How does a small helical protein hold on to a surface that is partly oily and partly charged? On this target, an ABM domain-containing protein from Streptomyces, aromatic and aliphatic side chains lie beside acidic ones and a strand whose backbone offers hydrogen bonds. A binder has to cover nonpolar surface without leaving the neighboring polar groups stripped of water and short of partners.

Target sequence: MPGTARGAIGRRGDECDGEWMLAGLRTAFTTTSSKGLDMAMVMSMHWAGVTPEQYDTVRDAVGWEEIPAAGGHVHVARFDAQGLHVTDVWESQQAFETFFTERLAPAIQKAGITGTPETDFSPLHRRFIAPGISGAA

Starting design, an 89-residue minibinder: MTKKELERLLSNAFLPLVLLADAMEDASPEERRELLREAFKLMKETYQQIAASGDEELLEDFRKKFAKVLKMIKKKLKKAEKKEKKKKK

This is the structural model for those sequences.
Amino acid sequence: MPGTARGAIGRRGDECDGEWMLAGLRTAFTTTSSKGLDMAMVMSMHWAGVTPEQYDTVRDAVGWEEIPAAGGHVHVARFDAQGLHVTDVWESQQAFETFFTERLAPAIQKAGITGTPETDFSPLHRRFIAPGISGAA
Amino acid sequence: MTKKELERLLSNAFLPLVLLADAMEDASPEERRELLREAFKLMKETYQQIAASGDEELLEDFRKKFAKVLKMIKKKLKKAEKKEKKKKK
């Protein structure tokens, strides 16, 4: 088989993965967007192994307390032996995903945070903040 | 899988895909190949589960998210190439 190694070596799953990805790309560019429900959501997020120092680095780099995320309403972060736990209220799941993609992910990468978050979204049932509580603490 | 479980699956695939794509800009050529392999694997696995569900709304949401990630990857690979050319000079 001299001279045709490409066919024998390069045919494993990589070719199949590329073909369906290209099909997905074509579909995405030609498909009309369907409706989505935008409703206020409570997000739970867990990052195993993220430290307070890493969180602080990302907070400072992104500056979300100075330039709030569009659609971000409430942010609460805590740490335990299992890492970082976040509870947020967002105007919509899409608002969070936009913020994550545009501002958060680049800073996470630069802070050296590895792994991936586990998230869950549920519709907001009720939000209450005691009078006199505002801003960052 | 229930619809709620599939929605969670899709959300938990999208965020790691964005992280993988974002990491490509400053990765070495070898690291970028591995990042691409991981991203394509995750997209394929997610697609297979969403498509098997028969849920048209979830499949459309997957397509929107998938398109965003692919656009990000293309952009990051272009930036990585530019940075490599500047390092040669």

Nothing here has been tested in an assay; all structures and effects on binding are a model's predictions.

The binder's first helix makes most of the starting interface. Its Lys4, Arg8, Ser11 and Asn12 form polar contacts with target Gln93 and the target strand from Thr119 to Phe121. Farther along, its Leu15, Val18 and Leu19 gather around target Phe100. The second and third helices reach the target's N-terminal region, and binder Lys65 pairs with target Glu97. Each step applies swaps to the template, meaning the best design so far, and is judged against it. Swaps always refer to the binder.

Step 1, F66M+M72V, is predicted to improve binding. Both positions lie in the third helix. Binder Phe66 only grazes target Leu25, and the methionine replacing it has no stable partner, while position 72 brushes target Thr101 with either side chain. Binder Leu70 also loses its packing against target Met21. These contacts do not explain the gain, and neither swap can be credited alone. The pair is carried forward in the new template.

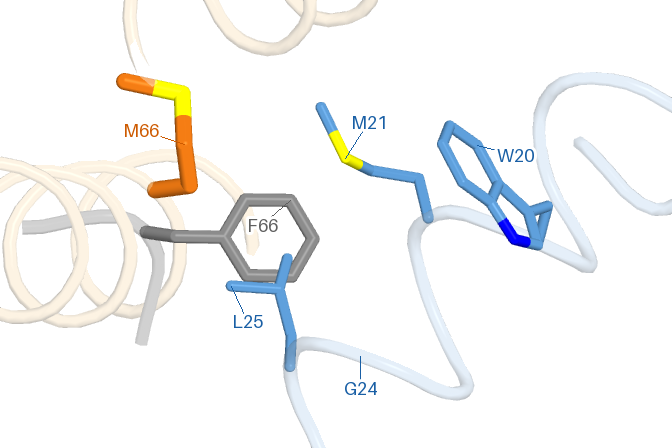
F66M near target Trp20, Met21 and Leu25, with the old side chain gray, the new one orange and target residues blue, as in all close-ups. These views use one predicted model apiece and draw its polar contacts as dashes; the text goes by what most predictions agree on, which may be fewer bonds.

In step 2, K44G+K82A leaves predicted affinity about the same. Binder Lys44, in the second helix, makes only glancing contact with target Met21 in this template, and glycine gives that up. Position 82, in the third helix, engages the target neither before nor after. Neither lysine appears to contribute much, and the template stands.

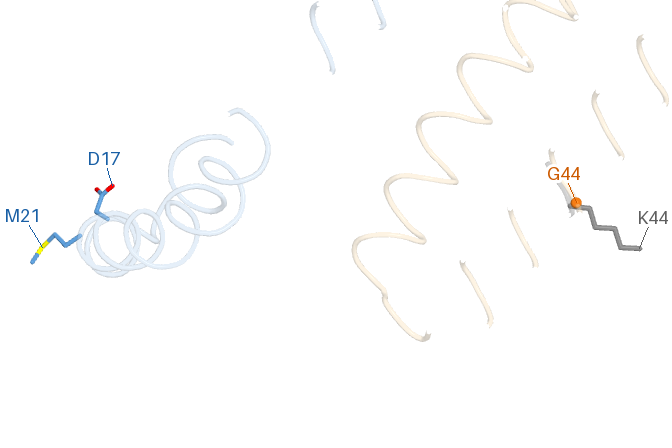
K44G with target Asp17 and Met21.

With D22G+A23L in step 3, predicted affinity decreases. In the first helix, binder Asp22 rests against target Ala105 and Pro106, and glycine has no side chain to fill that space. The new Leu23 packs against target Gln109, which alanine hardly reaches, but binder Leu19 loses target Ile108. Lost packing and glycine's weak helix propensity are plausible causes, although the leucine may share the blame. Both swaps are dropped.

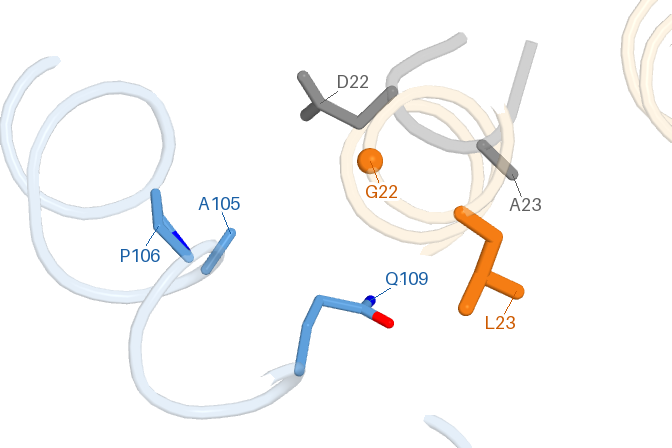
D22G+A23L with target Ala105, Pro106 and Gln109.

Step 4 brings L15V+E60H, which is predicted to diminish binding sharply. Binder Leu15 sits in the middle of the first helix's contact face, touching target Phe96, Phe100, Pro117 and Thr119. The shorter valine retains only Phe100 and Pro117. The binder shifts, its Asn12 loses a hydrogen bond to target Thr119, and its Leu19 leaves target Trp47. In the third helix, His60 settles against target Ser33. An underfilled hydrophobic patch seems the likeliest explanation, and the template is kept.

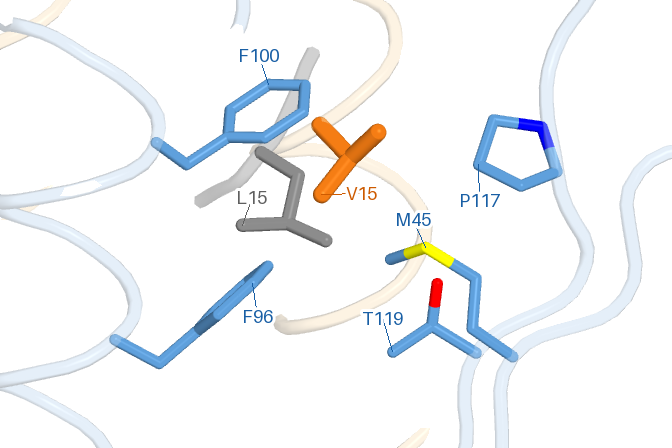
L15V among target Phe96, Phe100, Pro117 and Thr119.

D22V+R63K, in step 5, is predicted to boost binding. Binder Val22 keeps the aspartate's contacts with target Ala105 and Pro106 and adds target Gln109. A nonpolar side chain probably suits alanine and proline better than a carboxylate, which is costly to take out of water. In the third helix, Lys63 skims target Ala28 as arginine does but no longer reaches target Leu25, and elsewhere binder Arg8 gains a salt bridge to target Asp120. Valine offers the clearer chemical story, though it is not tested alone. Both swaps enter the template.

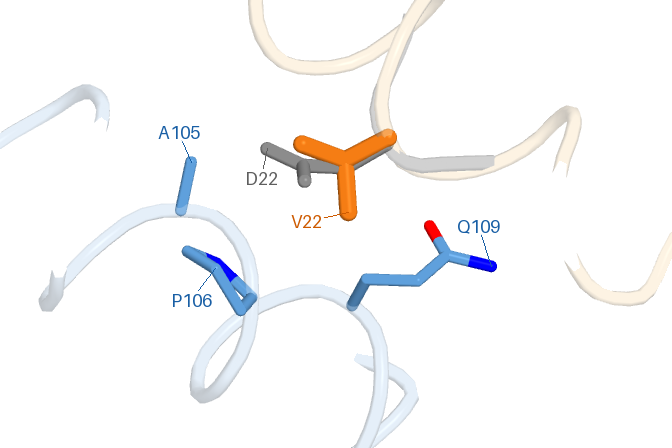
D22V with target Ala105, Pro106 and Gln109.

Step 6, R8K+E60D, is predicted to make little difference to binding. Lysine preserves the positive charge at binder position 8, yet the salt bridge with target Asp120 fades to a marginal contact. Binder Asp60 just reaches target Thr31 and Ser33, where glutamate has no lasting partner. The salt bridge may be worth little, as is common for ion pairs exposed to water. The template is unchanged.

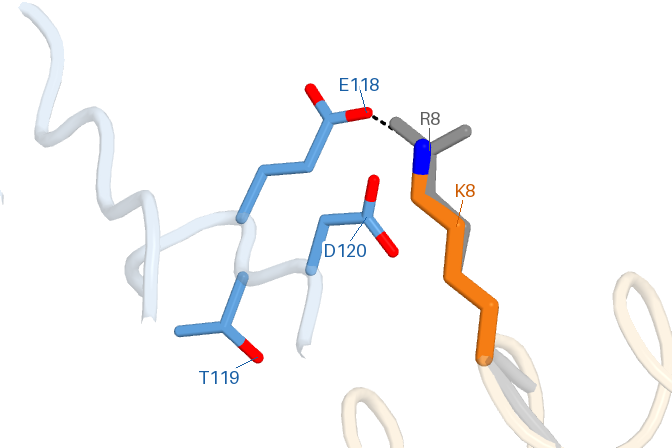
R8K beside target Glu118, Thr119 and Asp120.

For F40M+K71Y in step 7, predicted affinity holds steady. In the second helix, methionine at position 40 lies against target Met21 just as phenylalanine does, so that contact does not seem to need a ring. Position 71, in the third helix, has no stable contact as lysine or tyrosine. Neither swap is kept.

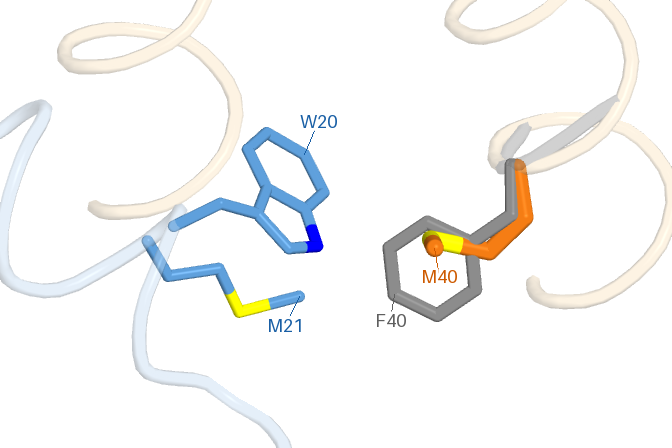
F40M near target Trp20 and Met21, with the old binder overlaid on the new pose.

Step 8 introduces Y47M+E60H, and predicted binding is much as before. Position 47, in the second helix, stays off the interface. Binder His60 gains packing against target Thr32 and the binder shifts, without benefit, so the template stays. Since E60H is tolerated here, L15V becomes the stronger suspect in step 4, though the backgrounds differ.

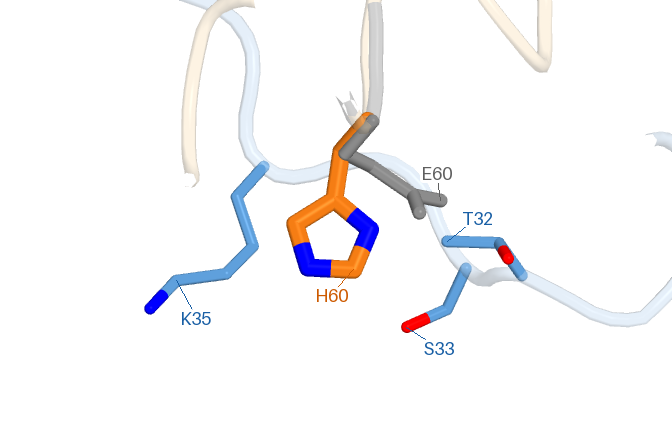
E60H near target Thr32, Ser33 and Lys35, with the old binder overlaid on the new pose.

R8Y+K44I, in step 9, is predicted to impair binding. Binder Tyr8 lies against target Thr119 and Asp120 in place of arginine's salt bridge, while position 44 remains without a partner. Contacts appear elsewhere: binder Lys4 with target Ser122, binder Phe40 with target Leu25, and binder Met66 with target Phe29. Added contacts evidently need not mean a better design. A bulky ring may suit this polar stretch of strand poorly, but an effect of the isoleucine cannot be excluded. The pair is discarded.

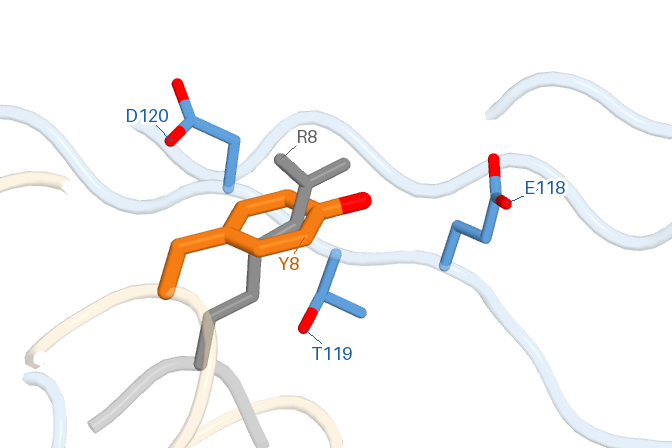
R8Y beside target Glu118, Thr119 and Asp120.

In step 10, Y47L+K71I has no appreciable effect on predicted affinity. Neither position holds a lasting contact with the target before or after, so the new aliphatic groups presumably have no target surface to bury. The template carries on.

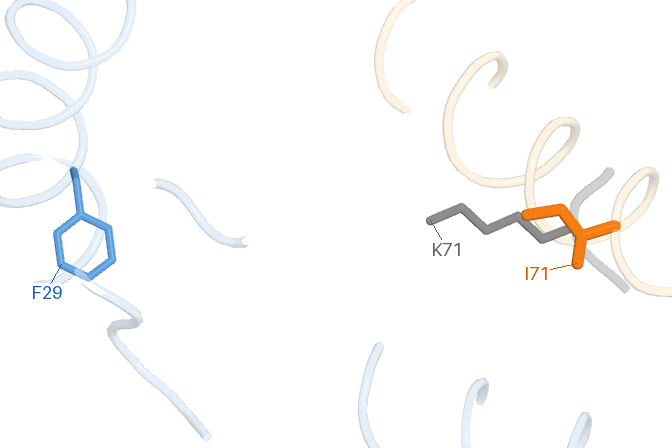
K71I with target Phe29.

Predicted affinity decreases in step 11 with L15I+K71P.

Binder Ile15 keeps target Phe100, Pro117 and Thr119 but loses target Phe96, and binder Asn12 gives up a hydrogen bond to target Thr119. Binder Pro71 makes no stable contact, although nearby Met66 and Lys68 pick up target Leu25 and Thr98, respectively. Proline lacks the backbone NH that a helix relies on, so it may disturb the third helix. Either swap could be responsible, and neither is retained.

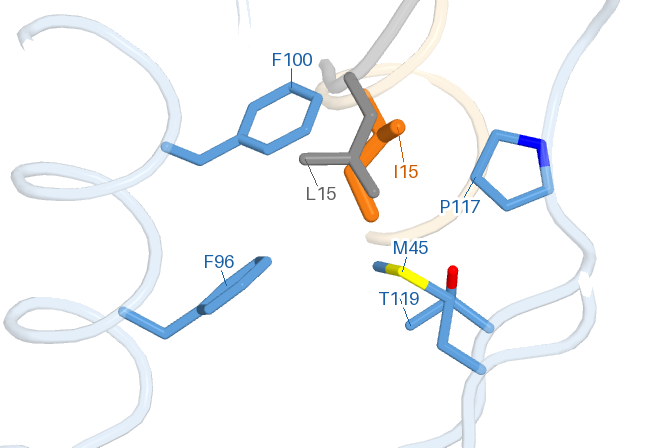
L15I among target Phe96, Phe100, Pro117 and Thr119.

Step 12, L15H+A23I, is predicted to impair binding severely. Binder His15 touches the same target residues as leucine, and Ile23 brushes target Gln109 no more than alanine does. The binder moves, however, and its Ser11 loses the hydrogen bond to target Gln93. A reasonable inference is that polar imidazole is a poor match for phenylalanine and proline neighbors even when it reaches them. The template stands.

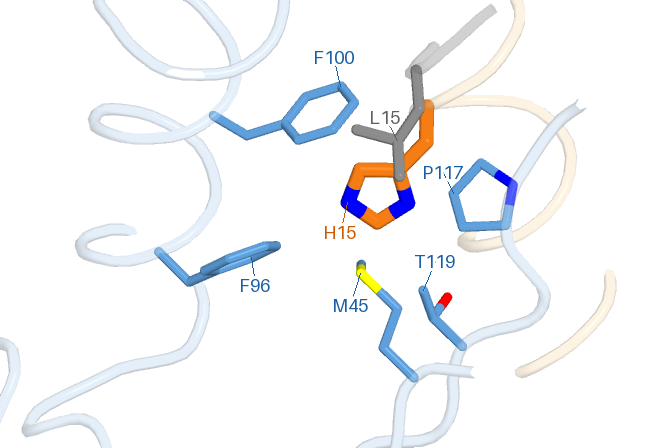
L15H among target Phe96, Phe100, Pro117 and Thr119.

With Y47E+E60D in step 13, predicted affinity is essentially unchanged. Neither position engages the target in either form, which fits the indifference to adding one acidic side chain and shortening another. Nothing is carried forward.

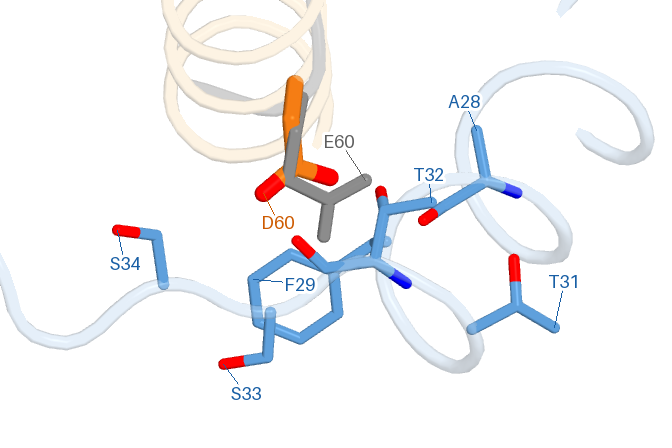
E60D near target Ala28, Phe29, Thr31 and Ser33.

Step 14 makes S11T+E60A, and predicted affinity increases. In the first helix, Thr11 preserves serine's hydrogen bond to target Gln93 and adds packing against target Thr119 and Phe121. Threonine carries a methyl group beside its hydroxyl, which plausibly suits this boundary between polar and nonpolar surface. Binder Lys4 gains a hydrogen bond to target Ser122, while binder Asn12 trades a hydrogen bond to target Thr119 for packing. Position 60 remains free of the target, though alanine could help by favoring the helix. This design becomes the template.

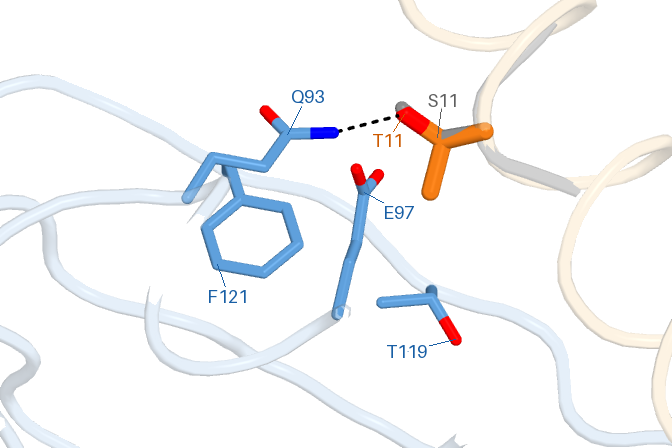
S11T with target Gln93, Glu97, Thr119 and Phe121.

L36H+A67I, in step 15, is predicted to leave binding about where it is. Position 36, in the second helix, has no target partner either way. In the third helix, Ile67 reaches target Phe29, which alanine does not, but binder Lys4 loses its salt bridge to target Asp120. The changes may offset each other or simply both be minor. The template is kept.

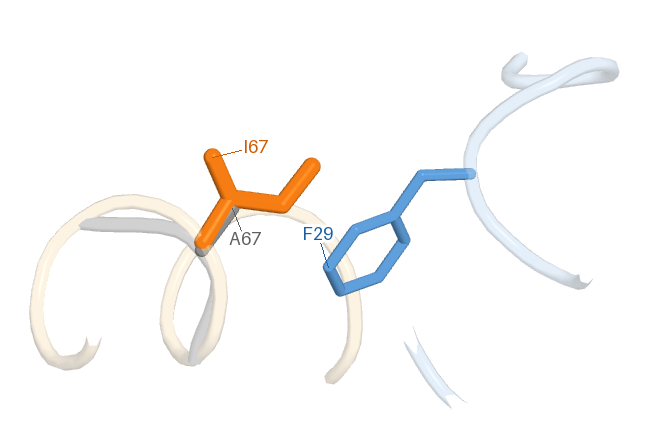
A67I beside target Phe29, with the old binder overlaid on the new pose.

In step 16, L15I+K64A yields about the same predicted affinity. Binder Ile15 again loses target Phe96, and position 64, in the third helix, exchanges a faint contact with target Gln94 for one with target Ser34. The binder shifts, and its Lys4 lets go of target Asp120 and the Phe121 backbone. Isoleucine can therefore be tolerated, which casts suspicion on the proline in step 11 and suggests that nonpolar bulk at position 15 matters more than reaching target Phe96. The template does not change.

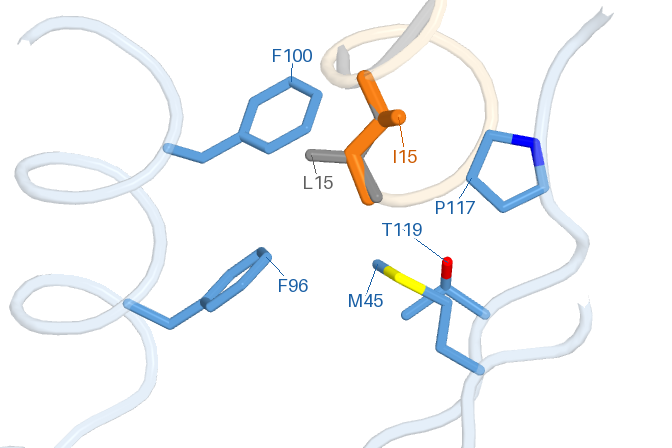
L15I among target Phe96, Phe100, Pro117 and Thr119, with the old binder overlaid on the new pose.

Step 17, F14W+A23V, is predicted to diminish binding. In the first helix, Phe14 rests on target Glu97, and tryptophan extends that contact to target Phe100. Binder Val23, like alanine, only grazes target Gln109. Meanwhile binder Lys4 loses its hydrogen bonds to target Phe121 and Ser122, and binder Leu19 loses target Ile108. The larger ring may unseat the helix, but every enlargement of binder Ala23 has also come in a losing pair, so the cause stays open. Both swaps are dropped.

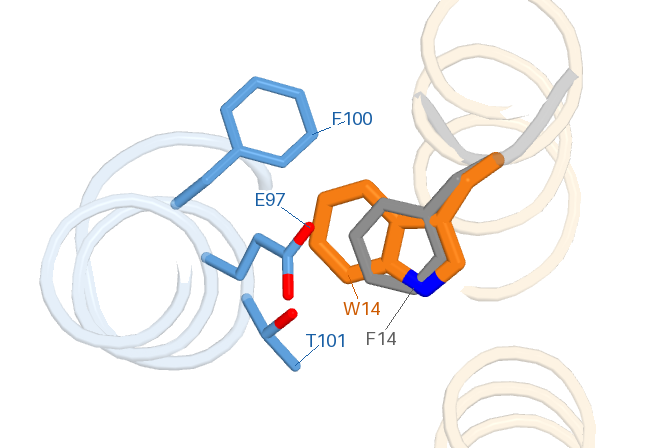
F14W with target Glu97, Phe100 and Thr101, with the old binder overlaid on the new pose.

With R8Y+F14R in step 18, predicted affinity decreases steeply. Binder Tyr8 again replaces the salt bridge to target Asp120 with packing. Binder Arg14 stays against target Glu97 and forms a salt bridge with it, and binder Phe40 gains target Met21, Leu22 and Leu25. The contacts alone do not account for so large a loss. Perhaps a charge beside the hydrophobic patch costs more in desolvation than it repays, on top of any penalty from tyrosine. The template stays.

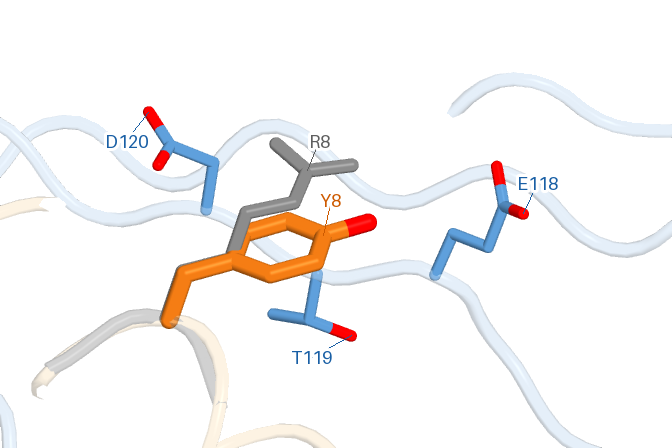
R8Y beside target Glu118, Thr119 and Asp120, with the old binder overlaid on the new pose.

Step 19, K4R+R8E, is predicted to leave binding roughly unaltered. Binder Arg4 merely brushes target Ser122, giving up lysine's salt bridge and hydrogen bonds, and binder Glu8 puts a negative charge close to target Asp120. That even this reversal is tolerated suggests these charge pairs contribute little, and that any cost of Tyr8 comes from its ring more than from the missing salt bridge. The swaps are not adopted.

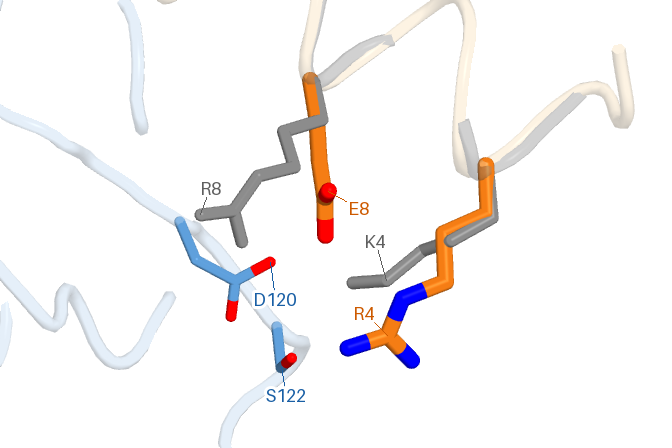
K4R+R8E near target Asp120 and Ser122, with the old binder overlaid on the new pose.

The best design overall is the template from step 14. It carries S11T+D22V+E60A+R63K+F66M+M72V and is predicted to bind far better than the starting design, with a confidently modelled interface.

Final sequence: MTKKELERLLTNAFLPLVLLAVAMEDASPEERRELLREAFKLMKETYQQIAASGDEELLADFKKKMAKVLKVIKKKLKKAEKKEKKKKK

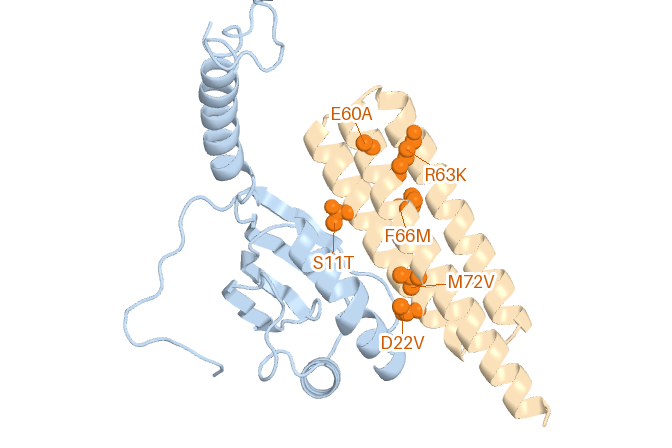
The whole final complex, with the target pale blue, the binder pale orange and side chains that differ from the start as orange spheres.

For this target, the predictions favor a binder whose first helix lays Leu15, Val18 and Leu19 around target Phe100, flanked by binder Phe14 on target Glu97 and binder Pro16 on target Thr116. Binder position 15 appears to need a nonpolar side chain of leucine's size, with isoleucine tolerable. At the edges, the favored designs place valine at 22 against target Ala105, Pro106 and Gln109, and threonine at 11, where it can both hydrogen-bond and pack. Binder Asn12 holds the backbone of target Thr119, and binder Lys65 pairs with target Glu97. The charge pairs at binder positions 4 and 8 look negotiable, as do most positions sampled in the other helices.

The predictions argue against valine or histidine at binder position 15, glycine at 22, tyrosine at 8, tryptophan or arginine at 14, larger aliphatic residues at 23, and proline within the third helix. Because the swaps come in pairs, each of these preferences is an inference. Together they favor a well-seated helix with snug nonpolar packing over extra contacts at the periphery.